A protein surface that sets exposed hydrocarbon beside charged groups poses a double problem. A binder must shield the greasy side chains from water while leaving the charges either solvated or suitably paired. The site considered here is of this kind, with valine and isoleucine on a helix rich in acidic residues, followed by a short loop. It belongs to a CARD domain-containing protein from Anabas testudineus, and the sequence shown may be only one domain of that protein.

Target: MDSETQKLAAVRTQFVSRVSQPVLCKLLDKLLEDRVITEDEMEVISITAHRAEKARMLIDTVRRKGSEASSALISALCEEDPCISTELKLM

Starting binder: SRERAREYAELLPFILEQAKKVRGISLERLREVIELLARAMGGGGEEYLRRALELAEALGEEEEEEDEEAREFFRRLREIIRRRAARAAAA

This is the structural model for those sequences.
């Protein structure tokens, strides 16, 4: 198990409960731009109602895609919400 | 094109299911958008995508003052339509 995927697994519950809707939108846009997620994944995740469900889909999709995708999400979160990233010990 | 029709057939019902979870969305009016998208995907072309976008914009403007969740839902729906229209124009 690589460290980046493990980091996301360890913080999954806190990520889902803490991440805001505006930050989720920025993360989705960034990950699509960097081709970490596909157009189809973006469409399904982005139209999912309720913030917590959207957050679950995003982090689980990224974890399933592997270590590069996991690292990209961690980097994007550190850029978009340094406060939560510090609290989750991702920085 | 048959594969694309199947992909749209899965997305459109998913959009309707998610809309049921969001306050302030008229399912009757959203169904009008969905019908236009279905016609575009069934070979009707870019004209139906443009009409779907116009209707989604009108609905989004009506929703912006009522409910943040509805406003965000229509913003994402418009983004999905715009991206698909761009892909169709490039083809």
């Amino acid at each position: 198990m690589d460290s980046e995927t493990q980091k996301l697994a360890a913080v999954r519950t806190q990520f889902v409960s803490r991440v805001s809707q505006p930050v989720l939108c920025k993360l989705l846009d960034k990950l699509l731009e960097d081709r970490v997620i596909t157009e189809d994944e973006m469409e399904v995740i982005s139209i999912t109602a309720h913030r917590a469900e959207k957050a679950r889909m995003l982090i689980d999709t990224v974890r399933r895609k592997g270590s590069e995708a996991s690292s990209a999400l961690i980097s994007a979160l550190c850029e978009e919400d340094p406060c939560i990233s510090t609290e989750l010990k991702l920085m | 094109s048959r594969e694309r029709a199947r992909e749209y057939a899965e997305l459109l019902p998913f959009i309707l299911e998610q809309a049921k979870k969001v306050r302030g969305i008229s399912l009757e009016r959203l169904r009008e958008v969905i019908e236009l998208l279905a016609r575009a995907m069934g070979g009707g072309g870019e004209e139906y995508l443009r009409r779907a976008l116009e209707l989604a914009e009108a609905l989004g403007e009506e929703e912006e003052e009522e409910d943040e969740e509805a406003r965000e839902f229509f913003r994402r729906l418009r983004e999905i339509i715009r991206r698909r229209a761009a892909r169709a124009a490039a083809a």

Every structure and outcome below is computed, and none has been confirmed by experiment.

The binder presents its first and fourth helices to the site. Its Phe14, Ile15, Phe73 and Ile80 surround target Ile47, while its Arg83, Arg84 and Arg87 form salt bridges with target Glu39 and Glu43. Each step makes changes to the template, meaning the best design so far. Changes always refer to the binder, and residues of the target are marked as such.

The first step combines K20F, L30I and L59R, and the predicted verdict is greatly reduced binding. No reliable complex emerges. None of these positions has a steady hold on the target, so contacts do not explain the loss. A charge in place of Leu59 might disturb the binder's own packing.

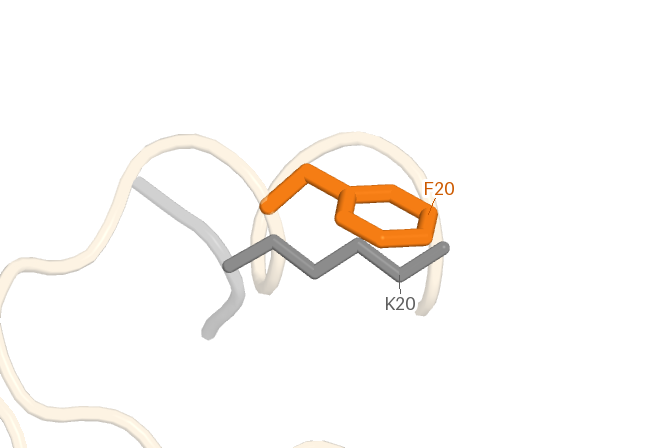
K20F has no target residue near enough to draw; close-ups show old side chains in gray, new ones in orange and target residues in blue. Only one of the repeated predictions is pictured each time, with dashes for its possible hydrogen bonds; the description keeps to bonds found in a majority of the models.

F14Y, I80E, R83E and R87K likely make a far looser binder than the template. Phe14 lies against target Val44 and Ile47, Ile80 against target Glu43 and Ile47, and both arginines pair with target Glu39. The variant cannot be placed with confidence, plausibly because two new carboxylates face an acidic surface.

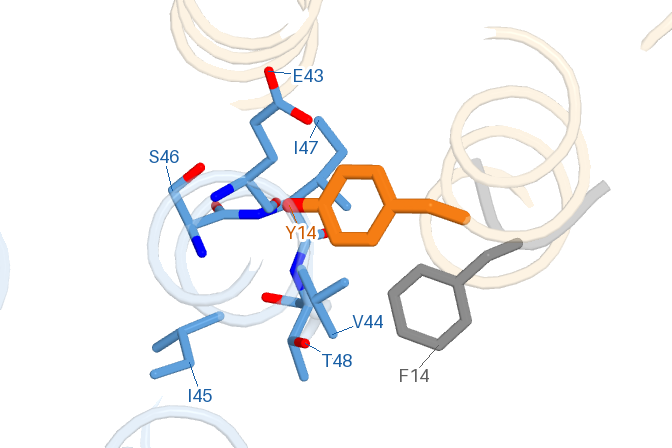
F14Y, overlaid on the template, with target Val44, Ile47 and Thr48.

When I15R and E72K are applied, the modelled association weakens sharply, and its geometry becomes uncertain. Glu72 only grazes target Gln21, but Ile15 helps cover target Ile47. An arginine there would bring a charge into a nonpolar contact, which may account for the loss.

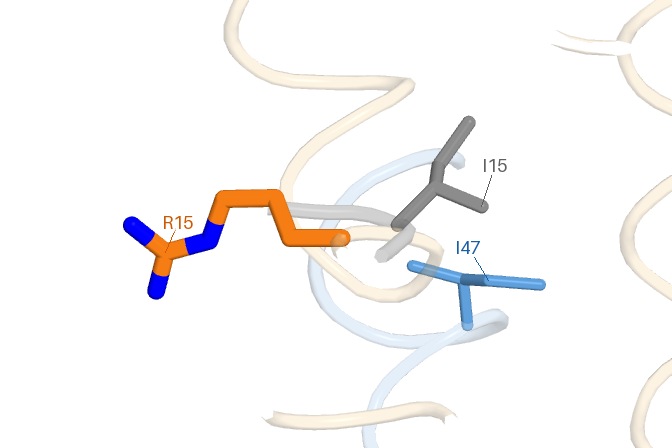
I15R, overlaid on the template, with target Ile47.

Per the model, F14Y with K21L probably enhances recognition of the target. Tyr14 keeps the ring's contacts with target Val44 and Ile47 and adds a hydrogen bond to target Thr48. Leu21 rests on target Ala49 and His50 as lysine did, but without a charge. Either change could be responsible, although the result suggests that F14Y was not the main fault in the second step. This variant becomes the template.

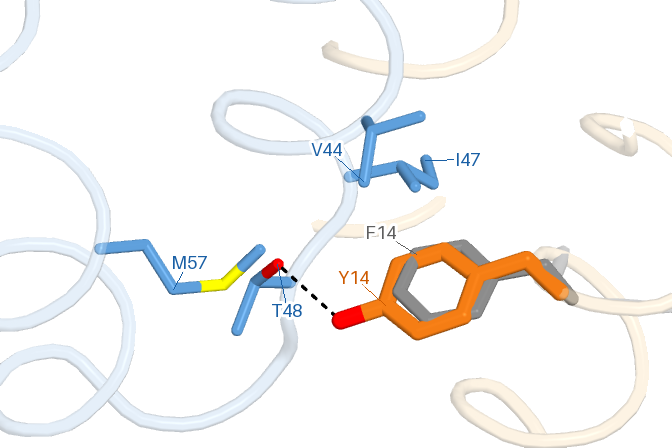
F14Y with target Val44, Ile47, Thr48 and Met57.

Under R76E, L77N, I80L and R83K, predicted affinity falls steeply, leaving no dependable binding mode. Glutamate might seem a better neighbor than Arg76 for target Lys54. However, the other changes alter two residues near target Ile47 and shorten the partner of target Glu39, so any benefit could be masked.

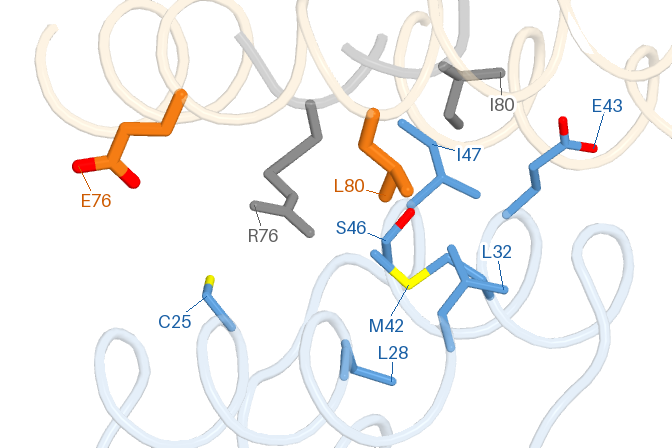
R76E and I80L, overlaid on the template, with target Met42, Glu43, Ser46 and Ile47.

The computed verdict on I15L, R76I and R87M is much weaker binding. Leu15 still meets target Ile47, and Ile76 settles against target Ser46 and Ile47. Met87, however, cannot reproduce the arginine's salt bridges to target Glu39 and Glu43, and Arg83 loses its bridge too. The added packing apparently does not repay the lost ion pairs.

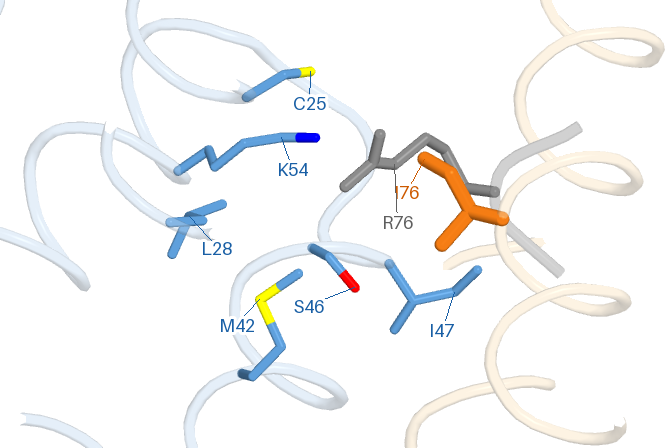
R76I with target Ser46, Ile47 and Lys54.

L11Y, L77F and R87K together are expected to loosen binding greatly. Tyr11 gains a hydrogen bond to target Asp40 but gives up the leucine's contact with target Glu43, and Phe77 remains marginal to target Ile47. Lys87 only brushes target Glu39, and the Arg83 bridge again disappears. Charge alone seems insufficient at position 87, perhaps because lysine lacks the reach and multiple hydrogen bond donors of arginine.

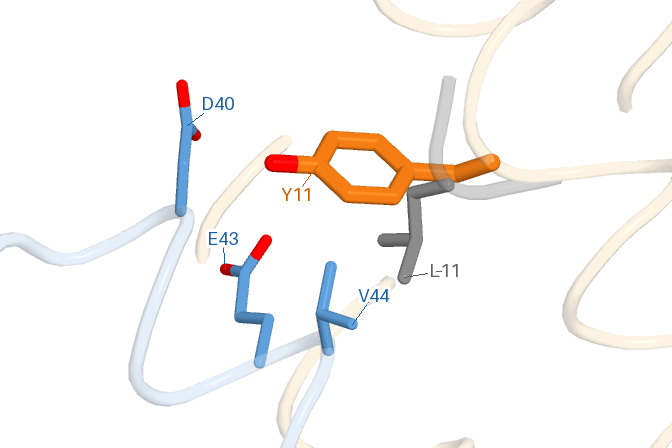
L11Y with target Asp40, Glu43 and Val44.

With R31E, E63V and R76Q in place, the predicted hold on the target strengthens. Positions 31 and 63 make no lasting contact with it. Arg76 stood near the like charge of target Lys54, whereas neutral Gln76 lies against target Ser46. Binder Glu72 gains a hydrogen bond to target Gln21, and Arg83 trades its salt bridge for contact with target Met42. Relief of repulsion may contribute, though it did not rescue the earlier combinations containing Glu76 or Ile76. All three changes enter the template.

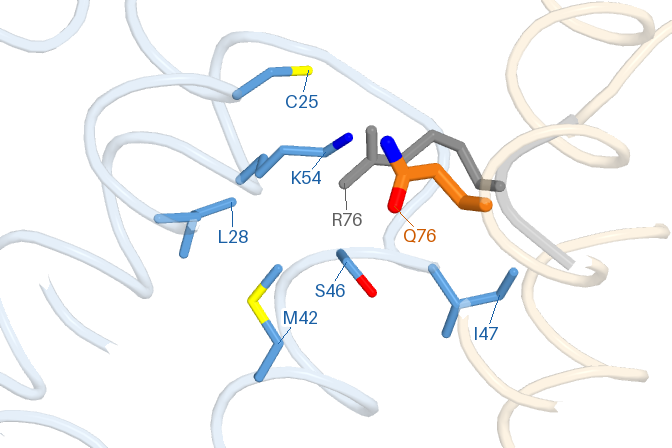
R76Q with target Ser46, Ile47 and Lys54.

According to the model, L36Y and G44D probably leave recognition about as it was. Neither position engages the target. A salt bridge appears between binder Glu72 and target Lys54 without evident benefit, and the template stays the same.

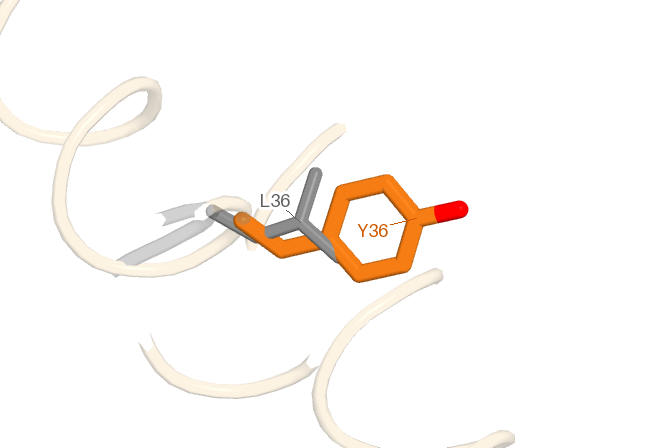
L36Y, with no target residue near enough to draw.

Under R4F, I15T, R75Y and Q76K, computed affinity drops a long way, and no convincing complex forms. Arg4 is off the interface, and Arg75 scarcely reaches target Cys25. The likelier causes are Thr15, which offers target Ile47 a smaller, more polar partner, and Lys76, which restores a positive charge near target Lys54.

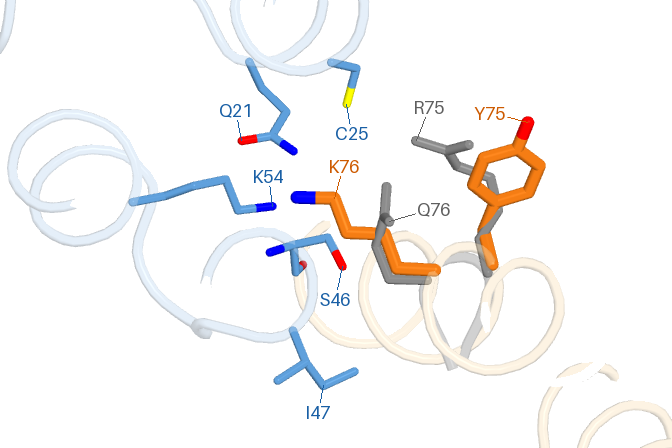
Q76K and R75Y, overlaid on the template, with target Cys25, Ser46 and Lys54.

For Y14Q, V22I, Q76R and I80V, the prediction is severely reduced binding with no settled orientation. The changes remove the ring covering target Val44 and Ile47, enlarge a residue touching target Ala49, return arginine to position 76 and trim Ile80. Thinner cover on two sides of target Ile47 is a reasonable explanation.

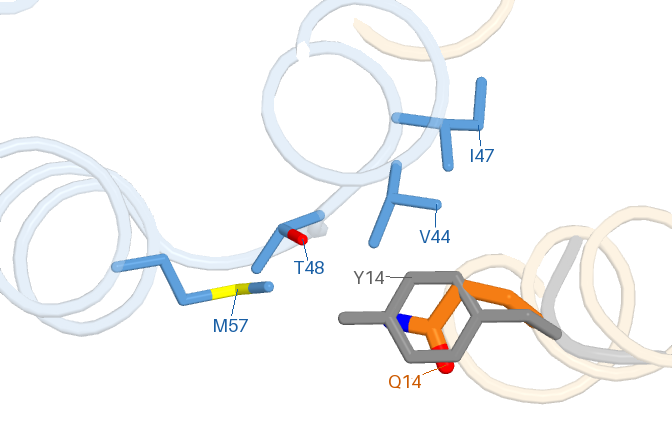
Y14Q, overlaid on the template, with target Val44, Ile47 and Thr48.

R4K, Y14F, L21F and F73Y likely yield a much looser binder, whose placement is unresolved. Phe14 lacks the hydroxyl to bond with target Thr48, Phe21 adds bulk beside target Ala49 and His50, and Tyr73 brings a polar group toward target Ile47. Their effects cannot be separated, but substitutions that look mild can evidently be costly together.

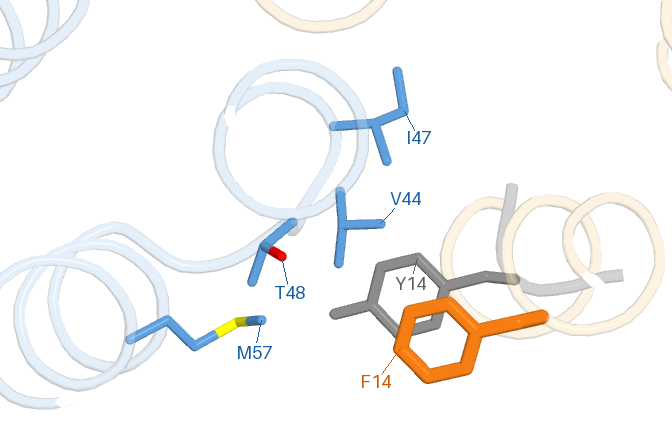
Y14F, overlaid on the template, with target Val44, Ile47 and Thr48.

When Q76E and R84D are introduced, binding should weaken drastically. The model finds no trustworthy arrangement. Gln76 lies on target Ser46 in the template, and Arg84 pairs with target Glu43. Aspartate at 84 would turn that attraction into repulsion, although Glu76 may share the blame.

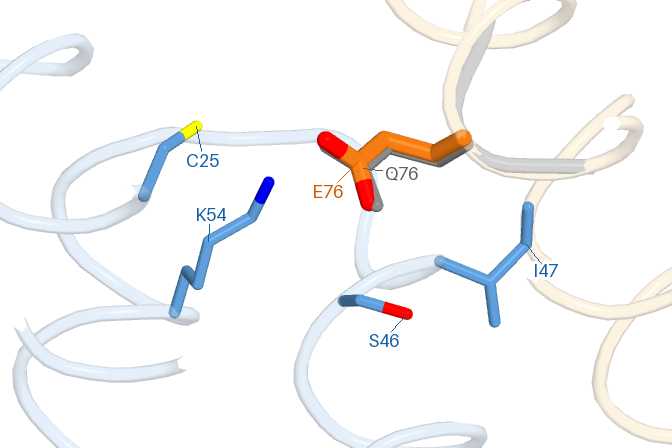
Q76E, overlaid on the template, with target Ser46 and Lys54.

In the model, R4M, E7P, L21I and E69T probably impair recognition badly, and the complex is ill defined. Replacing Glu7 removes a like charge near target Asp40, but proline lacks the backbone hydrogen that a helix needs and may distort the first helix. Positions 21 and 69 both border target Ala49 and His50, where side chains branched close to the backbone might fit poorly.

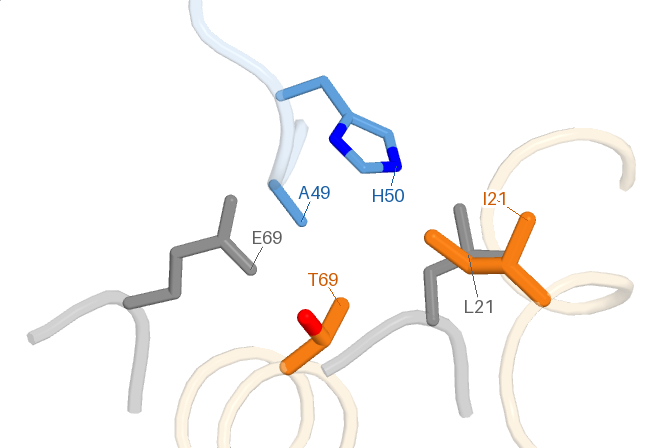
L21I and E69T with target Ala49 and His50.

Under L16Y, S26D, L36Y and M41Q, predicted affinity goes up. None of the four holds a steady contact with the target, before or after. Yet binder Glu69 now lies against target His50 and hydrogen bonds to its backbone, and Arg83 recovers its bridge to target Glu39. The effect appears indirect, perhaps through a shift in the binder's helices, and no single change can be credited. All four pass into the template.

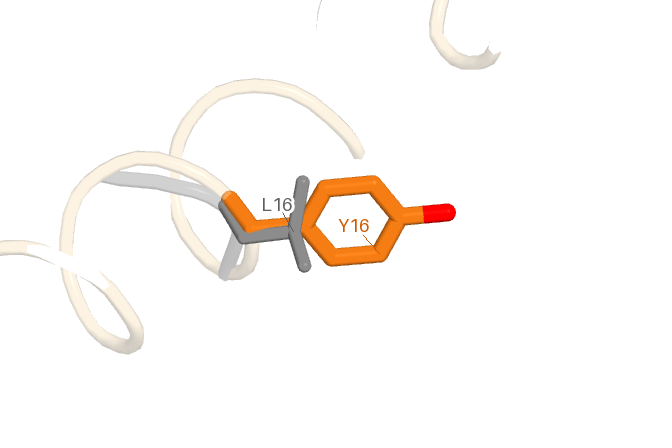
L16Y, with no target residue near enough to draw.

The modelled verdict on E7R, L11Q, Q18R and R87I is a large loss of binding, with no credible fit. Glu7 has no steady contact in this template, but Leu11 rests on target Glu43, and Gln18 touches target Thr48 and bonds to the backbone of target Ala49. All of these contacts are put at risk, and Ile87 cannot form the arginine's two salt bridges.

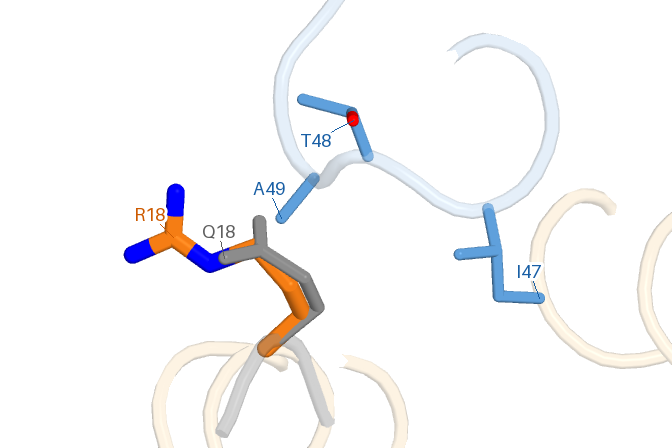
Q18R, overlaid on the template, with target Ile47, Thr48 and Ala49.

E72I and R84E likely loosen the complex considerably. Ile72 loses the glutamate's hydrogen bond to target Gln21 and hardly touches that residue. Glu84 faces target Glu43 with a like charge where there was a salt bridge, and Arg83 parts from target Glu39. Both changes thus remove a complementary polar partner.

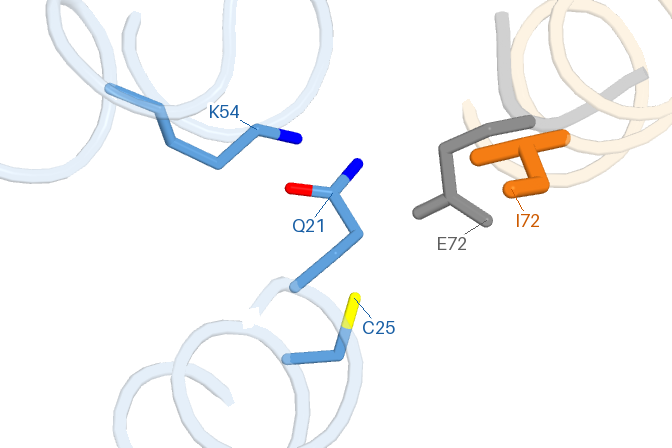
E72I with target Gln21, Cys25 and Lys54.

When V22A, E72L and R83H are applied, the computed interaction weakens greatly and has no well-defined structure. Val22 makes only a glancing contact with target Ala49. More plausibly, the loss arises because leucine cannot hydrogen bond to target Gln21, and because histidine, short and mostly neutral, poorly replaces an arginine that spans target Glu39 and Met42.

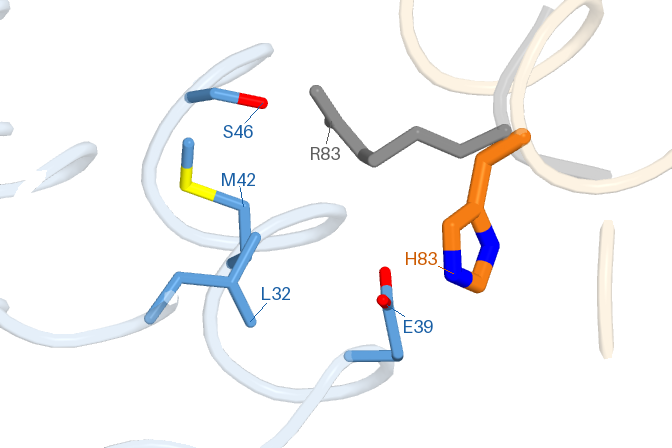
R83H, overlaid on the template, with target Glu39 and Met42.

The best design overall carries F14Y, L16Y, K21L, S26D, R31E, L36Y, M41Q, E63V and R76Q. It is predicted to bind far better than the starting design, with a confidently modelled interface.

Final binder: SRERAREYAELLPYIYEQAKLVRGIDLERLEEVIEYLARAQGGGGEEYLRRALELAEALGEEVEEEDEEAREFFRQLREIIRRRAARAAAA

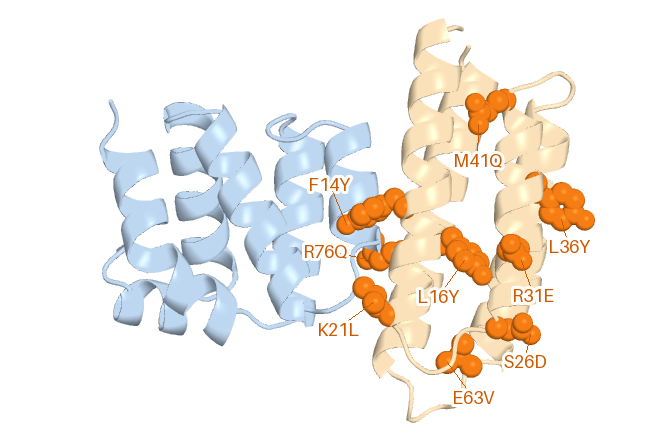
The final complex, with the target in pale blue, the binder in pale orange and side chains that differ from the start as orange spheres.

The predictions favor a binder that encloses target Ile47 with nonpolar surface, supplied here by Ile15, Phe73, Ile80 and the ring of Tyr14, whose hydroxyl also reaches target Thr48. Along the target's loop, they favor Gln18 and Glu69 as hydrogen bonding partners and Leu21 against target Ala49. Binder Glu72 suits target Gln21, and neutral, polar Gln76 suits the position beside target Ser46. Target Glu39 and Glu43 are best met by arginines at 83, 84 and 87, with Leu11 packed alongside.

They disfavor acidic or shorter replacements for those arginines, smaller or more polar residues at 15 and 80, and a positive charge near target Lys54. Because every step changes several residues, these preferences are inferences from combinations. Positions away from the interface can also matter, but the firmest pattern is a well-covered hydrophobic center bordered by complementary charges and hydrogen bonds.